# Minibinder variants against a MaoC-like domain-containing protein

A glutamate on an exposed strand marked the binding site on the target, a MaoC-like domain-containing protein from Actinomycetes. A 71-residue minibinder paired its third strand with that strand and laid its helix across the neighbouring target helices.

Target sequence: MTDLPPLTETTTLRRLVEYAGASGDFYDMHYDLDFARSLGHPELAVHGLLKAAYLGRLVTGWLEGRGRLAMLEVSYRGMDFRDRAHTCRGRVVSASGDRAELELWGEDDTGRRTTLGRAEVIYDEETPR

Starting binder: MPWRREPVPGATVEVRPDPDDPVRDPRDLGALHVKVRFDYDGRQIATPEDEADLARNVAAAFRRLVGDARF

Folding the sequences together gives this model.
């Protein structure tokens, strides 16, 4: 069973500010705590696209330059909040030629899968197996 | 509802309703009920300006597809 090394991120307020500036996504639940709480959230919410980026980093970190991320597909199943650990995990589900398909997911600090993903990678050289 | 496909520098972004997690009440703003797909073209992002533009374009495309109040 080929599991990727996990990637744990704890998204800080500074990280949310950096991502909002970089992406232009200033929806209020990512920086306005009173607004986030008015939606029923306990804290500032992590951007969905930032969580997608975490899954991308899981894959590229595992690749270590052996190839590239060709496709990433993400589905959302729950909210994540600042200052809580979020653990990205994945596994290789198939490989053929210079390509592999990965199953990915992100877990909140209780182990609930809040984000699901699928990726395709292309190796710089064929990987035997 | 129609899905959207948006080319950005370095990738094509597609956002559509997630068939495995349909919205049952359109006023439910508590969870994102979409599937997002990135198809990367393999071209490197060469400068900090390119990287910032990609992040802005992806976020803008996402907001146009799902609205400001939903994510």
């Amino acid at each position: 069973m080929t599991d990727l090394p996990p990637l744990t991120e704890t998204t800080t307020l500074r990280r949310l500010v950096e991502y909002a500036g970089a992406s232009g996504d200033f929806y209020d639940m990512h920086y306005d705590l009173d607004f986030a709480r008015s939606l029923g959230h306990p804290e500032l919410a992590v951007h969905g696209l930032l969580k997608a980026a975490y899954l991308g980093r899981l894959v590229t970190g595992w690749l270590e330059g052996r190839g590239r991320l060709a496709m990433l597909e993400v589905s959302y199943r729950g909210m994540d909040f600042r200052d809580r650990a979020h653990t990205c995990r994945g596994r290789v589900v198939s490989a053929s030629g210079d390509r592999a398909e990965l199953e990915l997911w992100g877990e909140d600090d209780t182990g609930r899968r809040t984000t699901l993903g699928r990726a395709e990678v292309i190796y710089d050289e064929e990987t035997p197996r | 509802m129609p899905w959207r496909r948006e080319p950005v520098p370095g990738a094509t972004v597609e956002v559509r309703p997630d068939p495995d997690d349909p919205v049952r009440d359109p006023r439910d703003l508590g969870a994102l009920h979409v599937k997002v797909r990135f198809d990367y073209d393999g071209r490197q992002i060469a400068t900090p300006e390119d990287e910032a533009d990609l992040a802005r374009n992806v976020a803008a495309a996402f907001r146009r597809l799902v609205g400001d109040a939903r994510f």

The glutamate, target E73, initially formed salt bridges with binder R16 and R37, while the binder helix rested on target S23 and L49. All structures and binding effects here were computed, and confirming them would take experiments. Each mutant was built on, and compared with, the best design so far, called the template. Replacements always refer to the binder.

## 1. V34->E and K35->R

In the binder's third strand, V34 grazed target V74, S75 and Y76, and K35 lay against target E73. The mutant's predicted affinity increased, and it became the template.

Binder R35 added a salt bridge with target E73 and a hydrogen bond to S75, despite the like charge of target R77 nearby. Binder E34 made only faint contact. Arginine's ability to reach two polar partners may explain the gain, although neither replacement was tested alone.

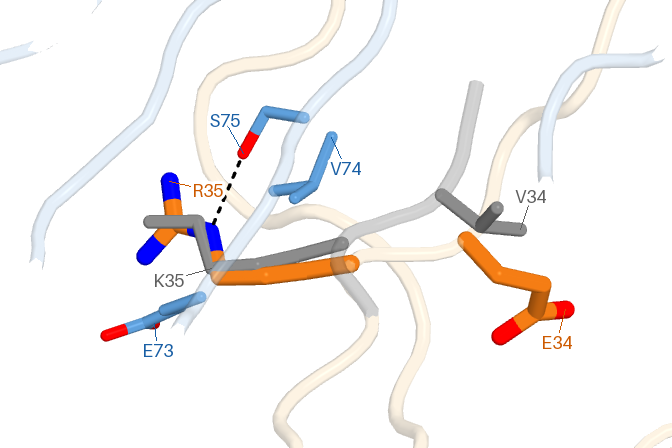
K35->R and V34->E, with old side chains in gray, new ones in orange, and target E73, V74 and S75 in blue. Only one of the repeated predictions is pictured each time, with dashes for its possible hydrogen bonds; the discussion ignores those that don't recur across predictions.

## 2. D18->Q, R35->V and V36->Y

Binder D18 and R35 formed salt bridges with target R77 and E73, respectively, and binder V36 shared a backbone hydrogen bond with target V74. Predicted binding by the mutant trailed far behind that of the template.

No reliable complex emerged. Two charge pairs were no longer possible, and tyrosine may have been too bulky for the seam between the strands.

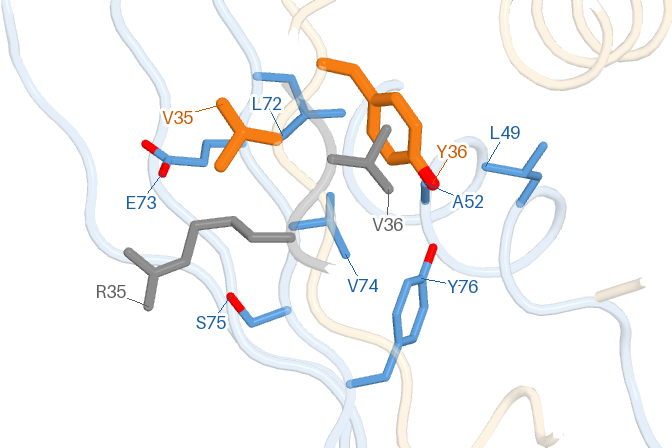
V36->Y and R35->V laid onto the template's pose, near target L49, A52 and L72 through Y76.

## 3. A52->L

A52, in the binder helix, only brushed target A22. Swapping in leucine was predicted to make a much stronger binder, and this mutant became the template.

Binder L52 nestled against target R15, E18, Y19 and A22. The longer nonpolar side chain probably covered a patch of helix that alanine could not reach. Elsewhere, binder D20 and P22 gained contacts with target R77.

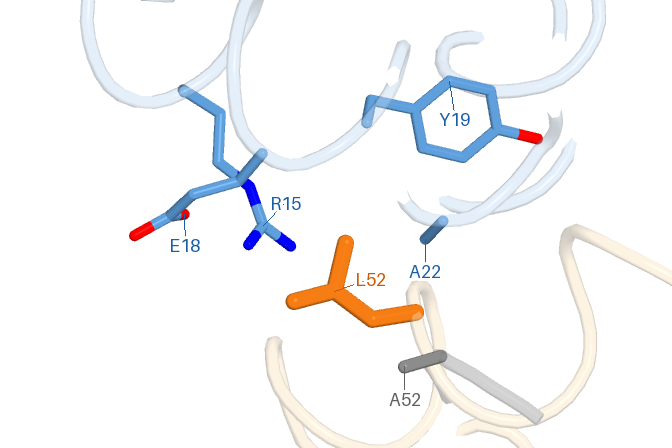
A52->L beside target R15, E18, Y19 and A22.

## 4. R37->K and R63->D

Binder strand residue R37 lay on target M71 and formed a salt bridge with E73, while R63, in the binder helix, hydrogen-bonded to the backbone of target S23. What the pair produced was weaker predicted binding.

Binder K37 kept the packing without the salt bridge, and D63 found no lasting partner. Aspartate cannot donate arginine's hydrogen bond to a backbone carbonyl, which may have contributed.

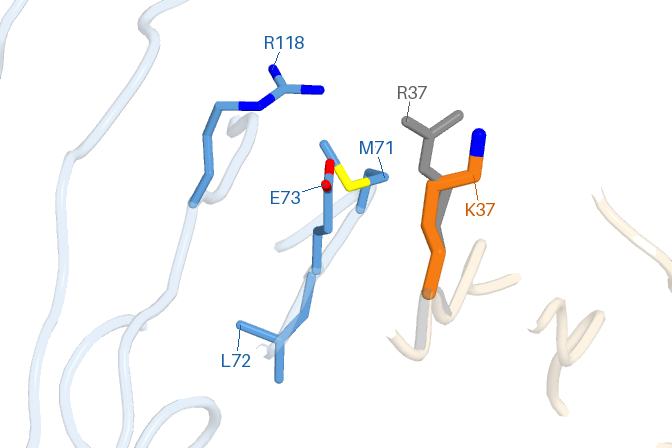
R37->K with target M71, L72, E73 and R118.

## 5. P48->N and V58->L

In the binder helix, P48 rested on target R57 and hydrogen-bonded through its backbone to target R15, while binder V58 touched target L49. Applied together, the replacements were predicted to be highly detrimental to binding.

Binder N48 merely leaned on target R15, binder L58 hardly met target L49, and binder L52 lost target R15. Removing the rigid proline or enlarging the valine may have unseated the helix.

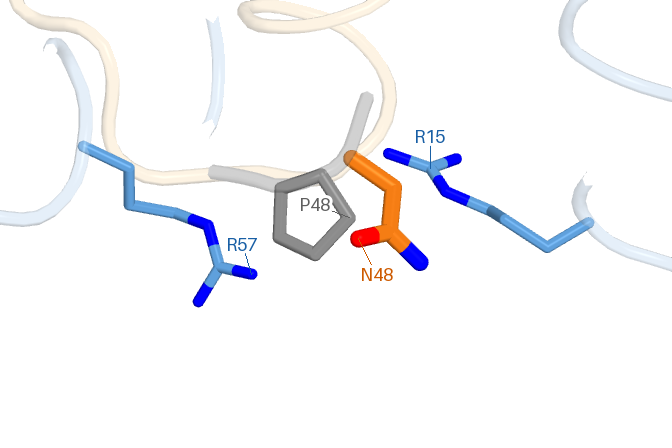
P48->N with target R15 and R57.

## 6. D18->R, D20->R and I45->V

In the binder loops, D18 bonded with target S75 and R77, and the D20 backbone with target R77. Binder I45 touched target A53 and hydrogen-bonded through its backbone to T60. The mutant's computed affinity decreased sharply.

Neither new arginine held a contact, and binder V45 kept only the backbone bond. Repulsion from target R77 was a plausible cause, though the lost packing could also have mattered.

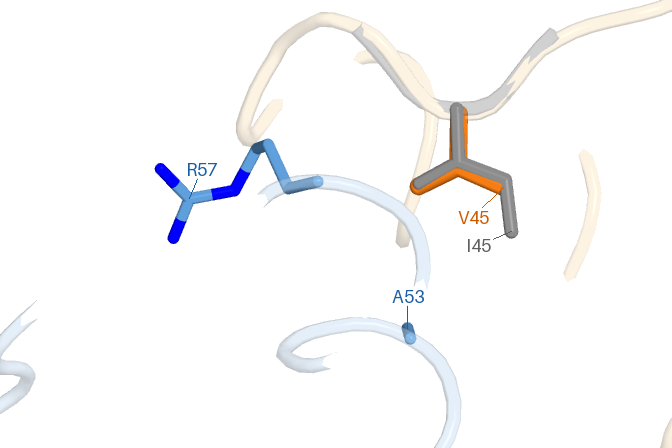
I45->V with target A53 and R57.

## 7. R24->Q, F62->M and R70->I

Binder loop residues R24 and R70 contacted the backbone of target R77 and target Y27, respectively, and F62, in the binder helix, sat against target L49. Modelled binding resembled that of the template, which was retained.

Binder M62 still covered target L49, whereas binder Q24 and I70 made no steady contact. The two arginine contacts appeared dispensable, and methionine seemed an adequate nonpolar substitute for the ring.

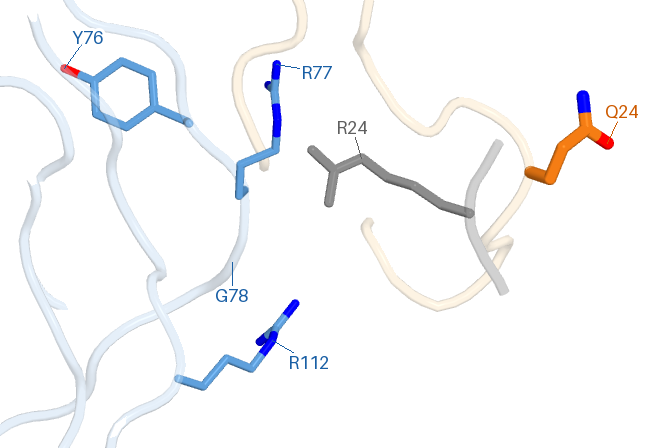
R24->Q with target Y76, R77, G78 and R112.

## 8. D21->S, V36->I and A55->V

Binder loop residue D21 skimmed target R77, binder V36 paired with target V74, and A55, in the binder helix, fitted against target Y19, A22 and S23. Swapping in all three left a much weaker binder by prediction.

The new residues kept the same partners, but binder R35 lost its bonds to target E73 and S75, and binder D20 its bond to target R77. Extra bulk at position 36 or 55 may have nudged the surfaces apart.

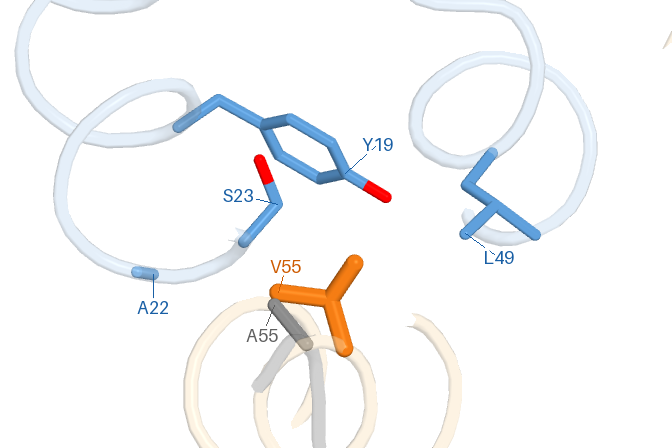
A55->V with target Y19, A22, S23 and L49.

## 9. F71->Y

The binder's last residue, F71, lay against target G48, L49 and Y76, with backbone hydrogen bonds to H30 and G48. The replacement produced essentially unaltered predicted binding and was not kept.

Binder Y71 only grazed target D25 and Y27, and binder F38 and V58 lost touch with target L49. The contacts did not explain why these losses cost so little.

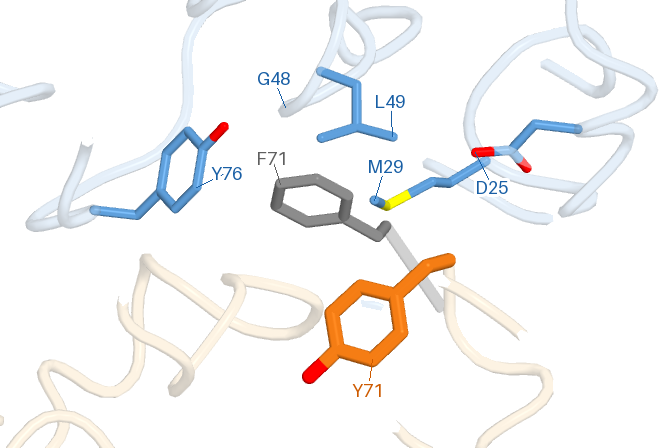
F71->Y with target D25, M29, G48, L49 and Y76.

## 10. R37->L, F38->W and R56->L

On the binder strand, R37 engaged target M71 and E73, and F38 sat among target L49, A52 and L72. R56, in the binder helix, shared a backbone hydrogen bond with target A22. The combination was predicted to be severely detrimental to binding.

The mutant could not be placed on the target with confidence. Tryptophan may have overfilled the space that phenylalanine occupied, but its effect was not isolated.

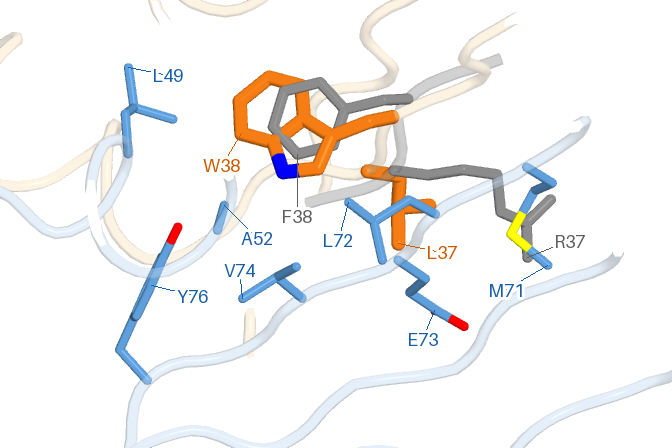
F38->W and R37->L near target L49, A52, M71, L72 and E73.

## 11. D21->S and R37->L

Binder D21 lightly touched target R77, and binder R37 lay across target M71 and formed a salt bridge with E73. Predicted affinity was maintained, and the template stayed.

Binder L37 kept only target M71, S21 remained marginal, and binder L29 and H33 gained target contacts as others faded. The salt bridge from position 37 thus looked optional, pointing suspicion toward the other replacements in mutants 4, 8 and 10.

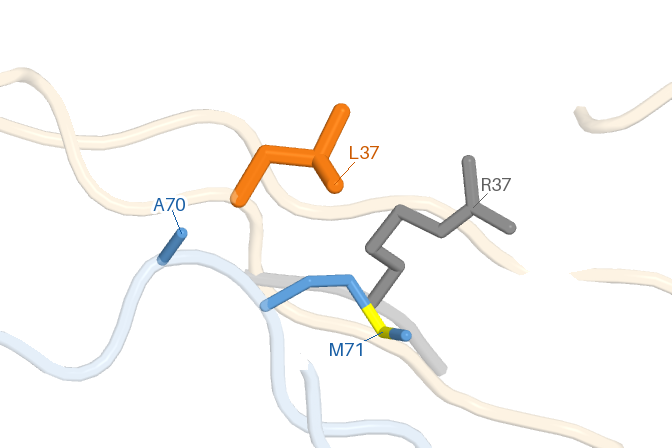
R37->L near target A70 and M71, with the template laid onto the new pose.

## 12. D28->T

Binder loop residue D28 made glancing contact with target R77. Computed binding by the mutant was much like that of the template, so it was not carried forward.

Binder T28 brushed target M79 instead, suggesting a peripheral position where neither side chain contributed much.

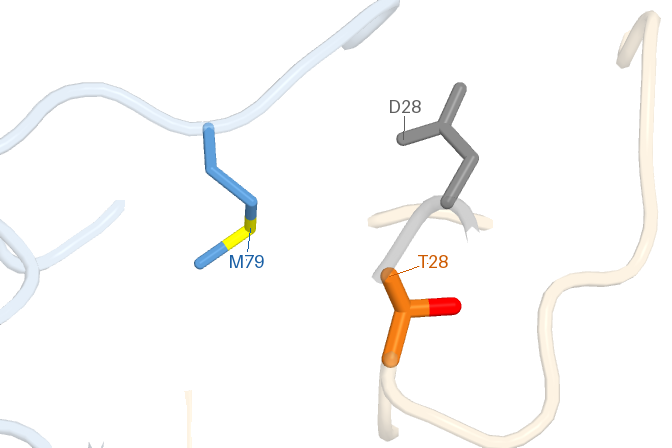
D28->T near target M79, with the template laid onto the new pose.

## 13. D39->F and I45->W

In the loop after the binder's third strand, D39 scarcely reached target A70 and M71, and I45 contacted target A53 and T60. Swapping in the two aromatics was predicted to leave an equally good binder, and the template stood.

Binder F39 settled on target M71, and binder W45 added target G56, R57 and L72. Losses elsewhere, including the salt bridge from binder R35 to target E73, may have offset the new packing.

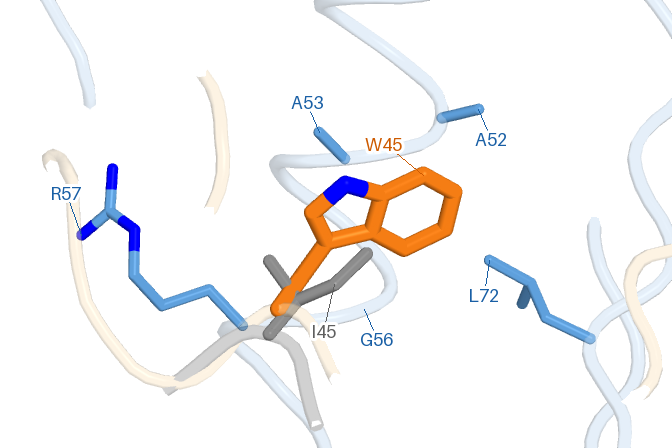
I45->W with target A52, A53, G56, R57 and L72.

## 14. D21->S, H33->V and Y40->P

Binder D21 grazed target R77, and binder strand residue H33 had no steady partner. Binder loop residue Y40 lay on target L69 and L72 and shared a backbone hydrogen bond with A70. What the replacements produced was tighter predicted binding, and the mutant became the template.

Binder V33 now touched target E73 and binder P40 met target R68, while binder S21 stayed marginal. The pose shifted, moving the strand pairing by two residues: binder E34, V36 and F38 bonded to target V74, L72 and A70, respectively. Proline's missing backbone NH and valine's preference for strands may have favored this register, though neither was tested alone.

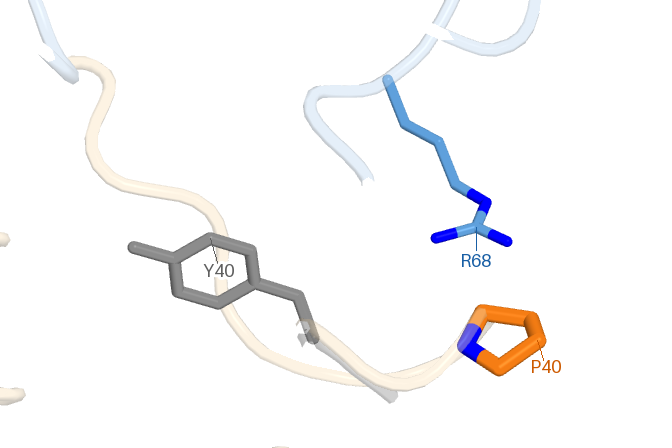
Y40->P near target R68, with the previous template laid onto the new pose.

## 15. S21->R, R35->P and A60->V

Binder S21 and helix residue A60 had faint contacts with target R77 and S23, respectively. Binder R35 lay on target M71 and formed a salt bridge with E73. Modelled binding fell far short of the template's.

No dependable pose was found. Proline probably disrupted the pairing strand as well as removing the charge, although the other replacements may have contributed.

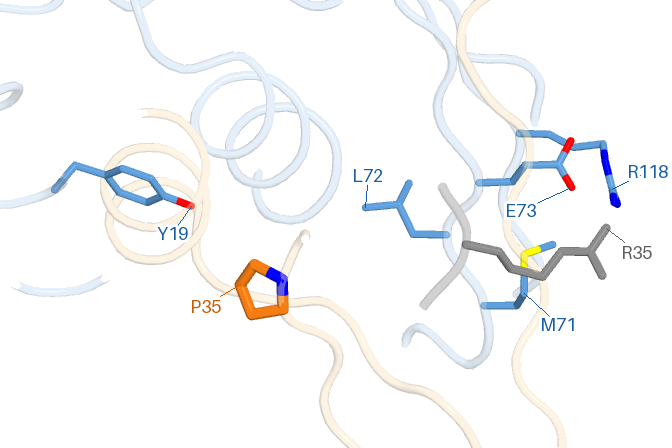
R35->P laid onto the template's pose, near target Y19, M71, L72, E73 and R118.

## 16. V36->Q and L52->V

Binder V36 paired with the backbone of target L72, and binder L52 covered target R15, E18, Y19 and A22. Swapping in glutamine and valine was expected to leave a far weaker binder.

The complex could not be modelled reliably. Glutamine may have brought a polar group into a nonpolar seam, while valine has less reach than leucine and suits helices less well.

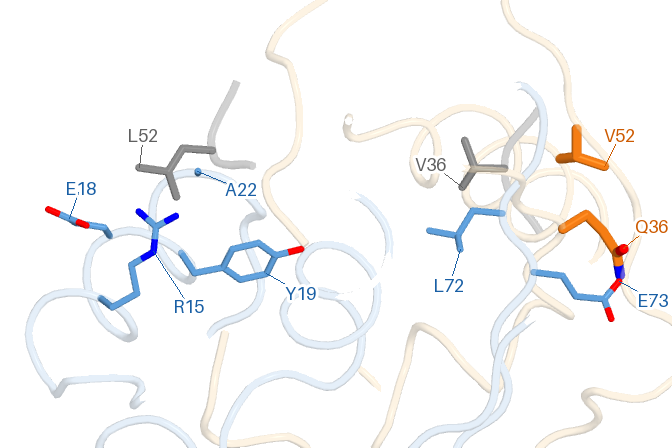
L52->V and V36->Q laid onto the template's pose, near target R15, E18, Y19, A22, L72 and E73.

## 17. E51->Y and F71->A

E51, in the binder helix, formed salt bridges with target R15 and R57 and touched A53 and Y54. Binder F71 contacted target D25 and G48. Applied to this template, the pair was predicted to be strongly detrimental to binding.

Binder Y51 lay against target R15, Y19, L50 and A53 without either salt bridge, and binder A71 made only faint contacts. Binder P48 also lost both target arginines. Lost charge pairing was a likely cause, though removing the terminal ring could have added to it.

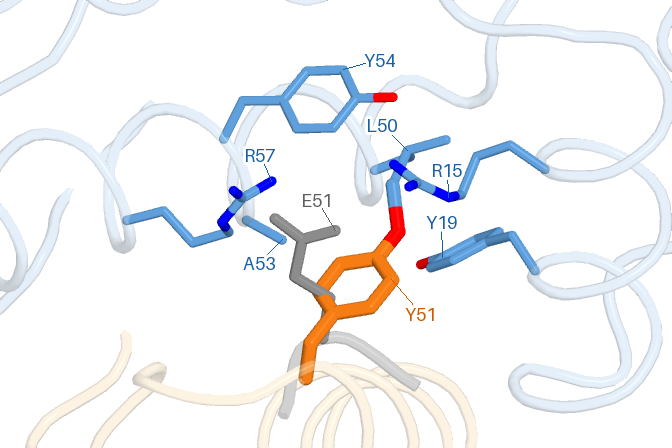
E51->Y with target R15, Y19, L50, A53, Y54 and R57.

## 18. A46->I

A46, in the loop before the binder helix, skimmed target R57 and T60. The mutant's predicted affinity was maintained, and the template was kept.

Binder I46 rested against target T60, a contact that was perhaps too peripheral to matter.

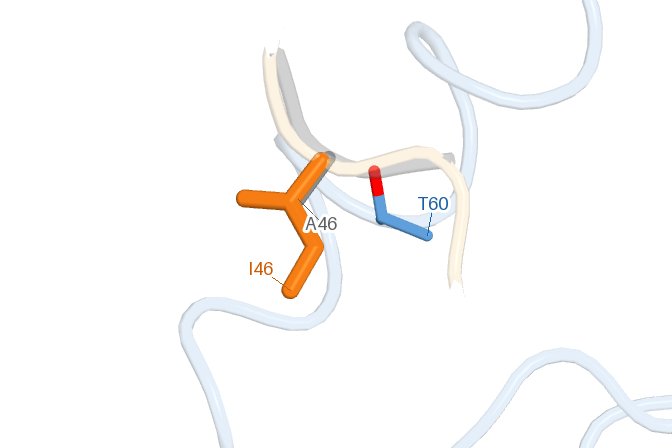
A46->I beside target T60.

## The best design and what the target favored

Mutant 14 was the best overall, with far better predicted binding than the start. It carried D21->S, H33->V, V34->E, K35->R, Y40->P and A52->L.

Final binder: MPWRREPVPGATVEVRPDPDSPVRDPRDLGALVERVRFDPDGRQIATPEDELDLARNVAAAFRRLVGDARF

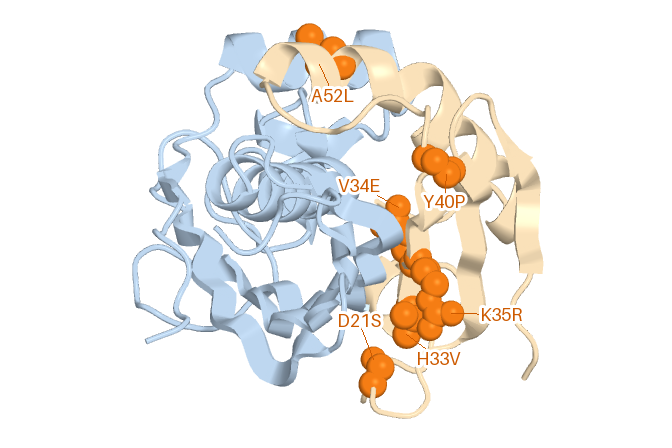
The final complex, with the target in pale blue, the binder in pale orange and side chains that differ from the start as orange spheres.

On the binder helix, the predictions most clearly favored leucine at 52, reaching the patch around target Y19 and A22. Evidence from combined replacements also supported glutamate at binder position 51, between target R15 and R57, along with proline at 48 and a small residue at 55.

Along target A70 to V74, they favored an intact binder strand, with valine at 36, phenylalanine at 38 and arginine at 35 facing target E73. Binder V33 and P40 accompanied the preferred register, and an acidic residue at binder position 18 complemented target R77.

Binder positions 24, 28, 37, 46, 62 and 70 tolerated at least one alternative, and extra packing did not reliably help. The predictions disfavored combinations that put proline within the pairing strand, added bulk at 36, 38 or 55, shortened 52, made 63 acidic, or removed the negative charges at 18 and 51 that faced the target's arginines.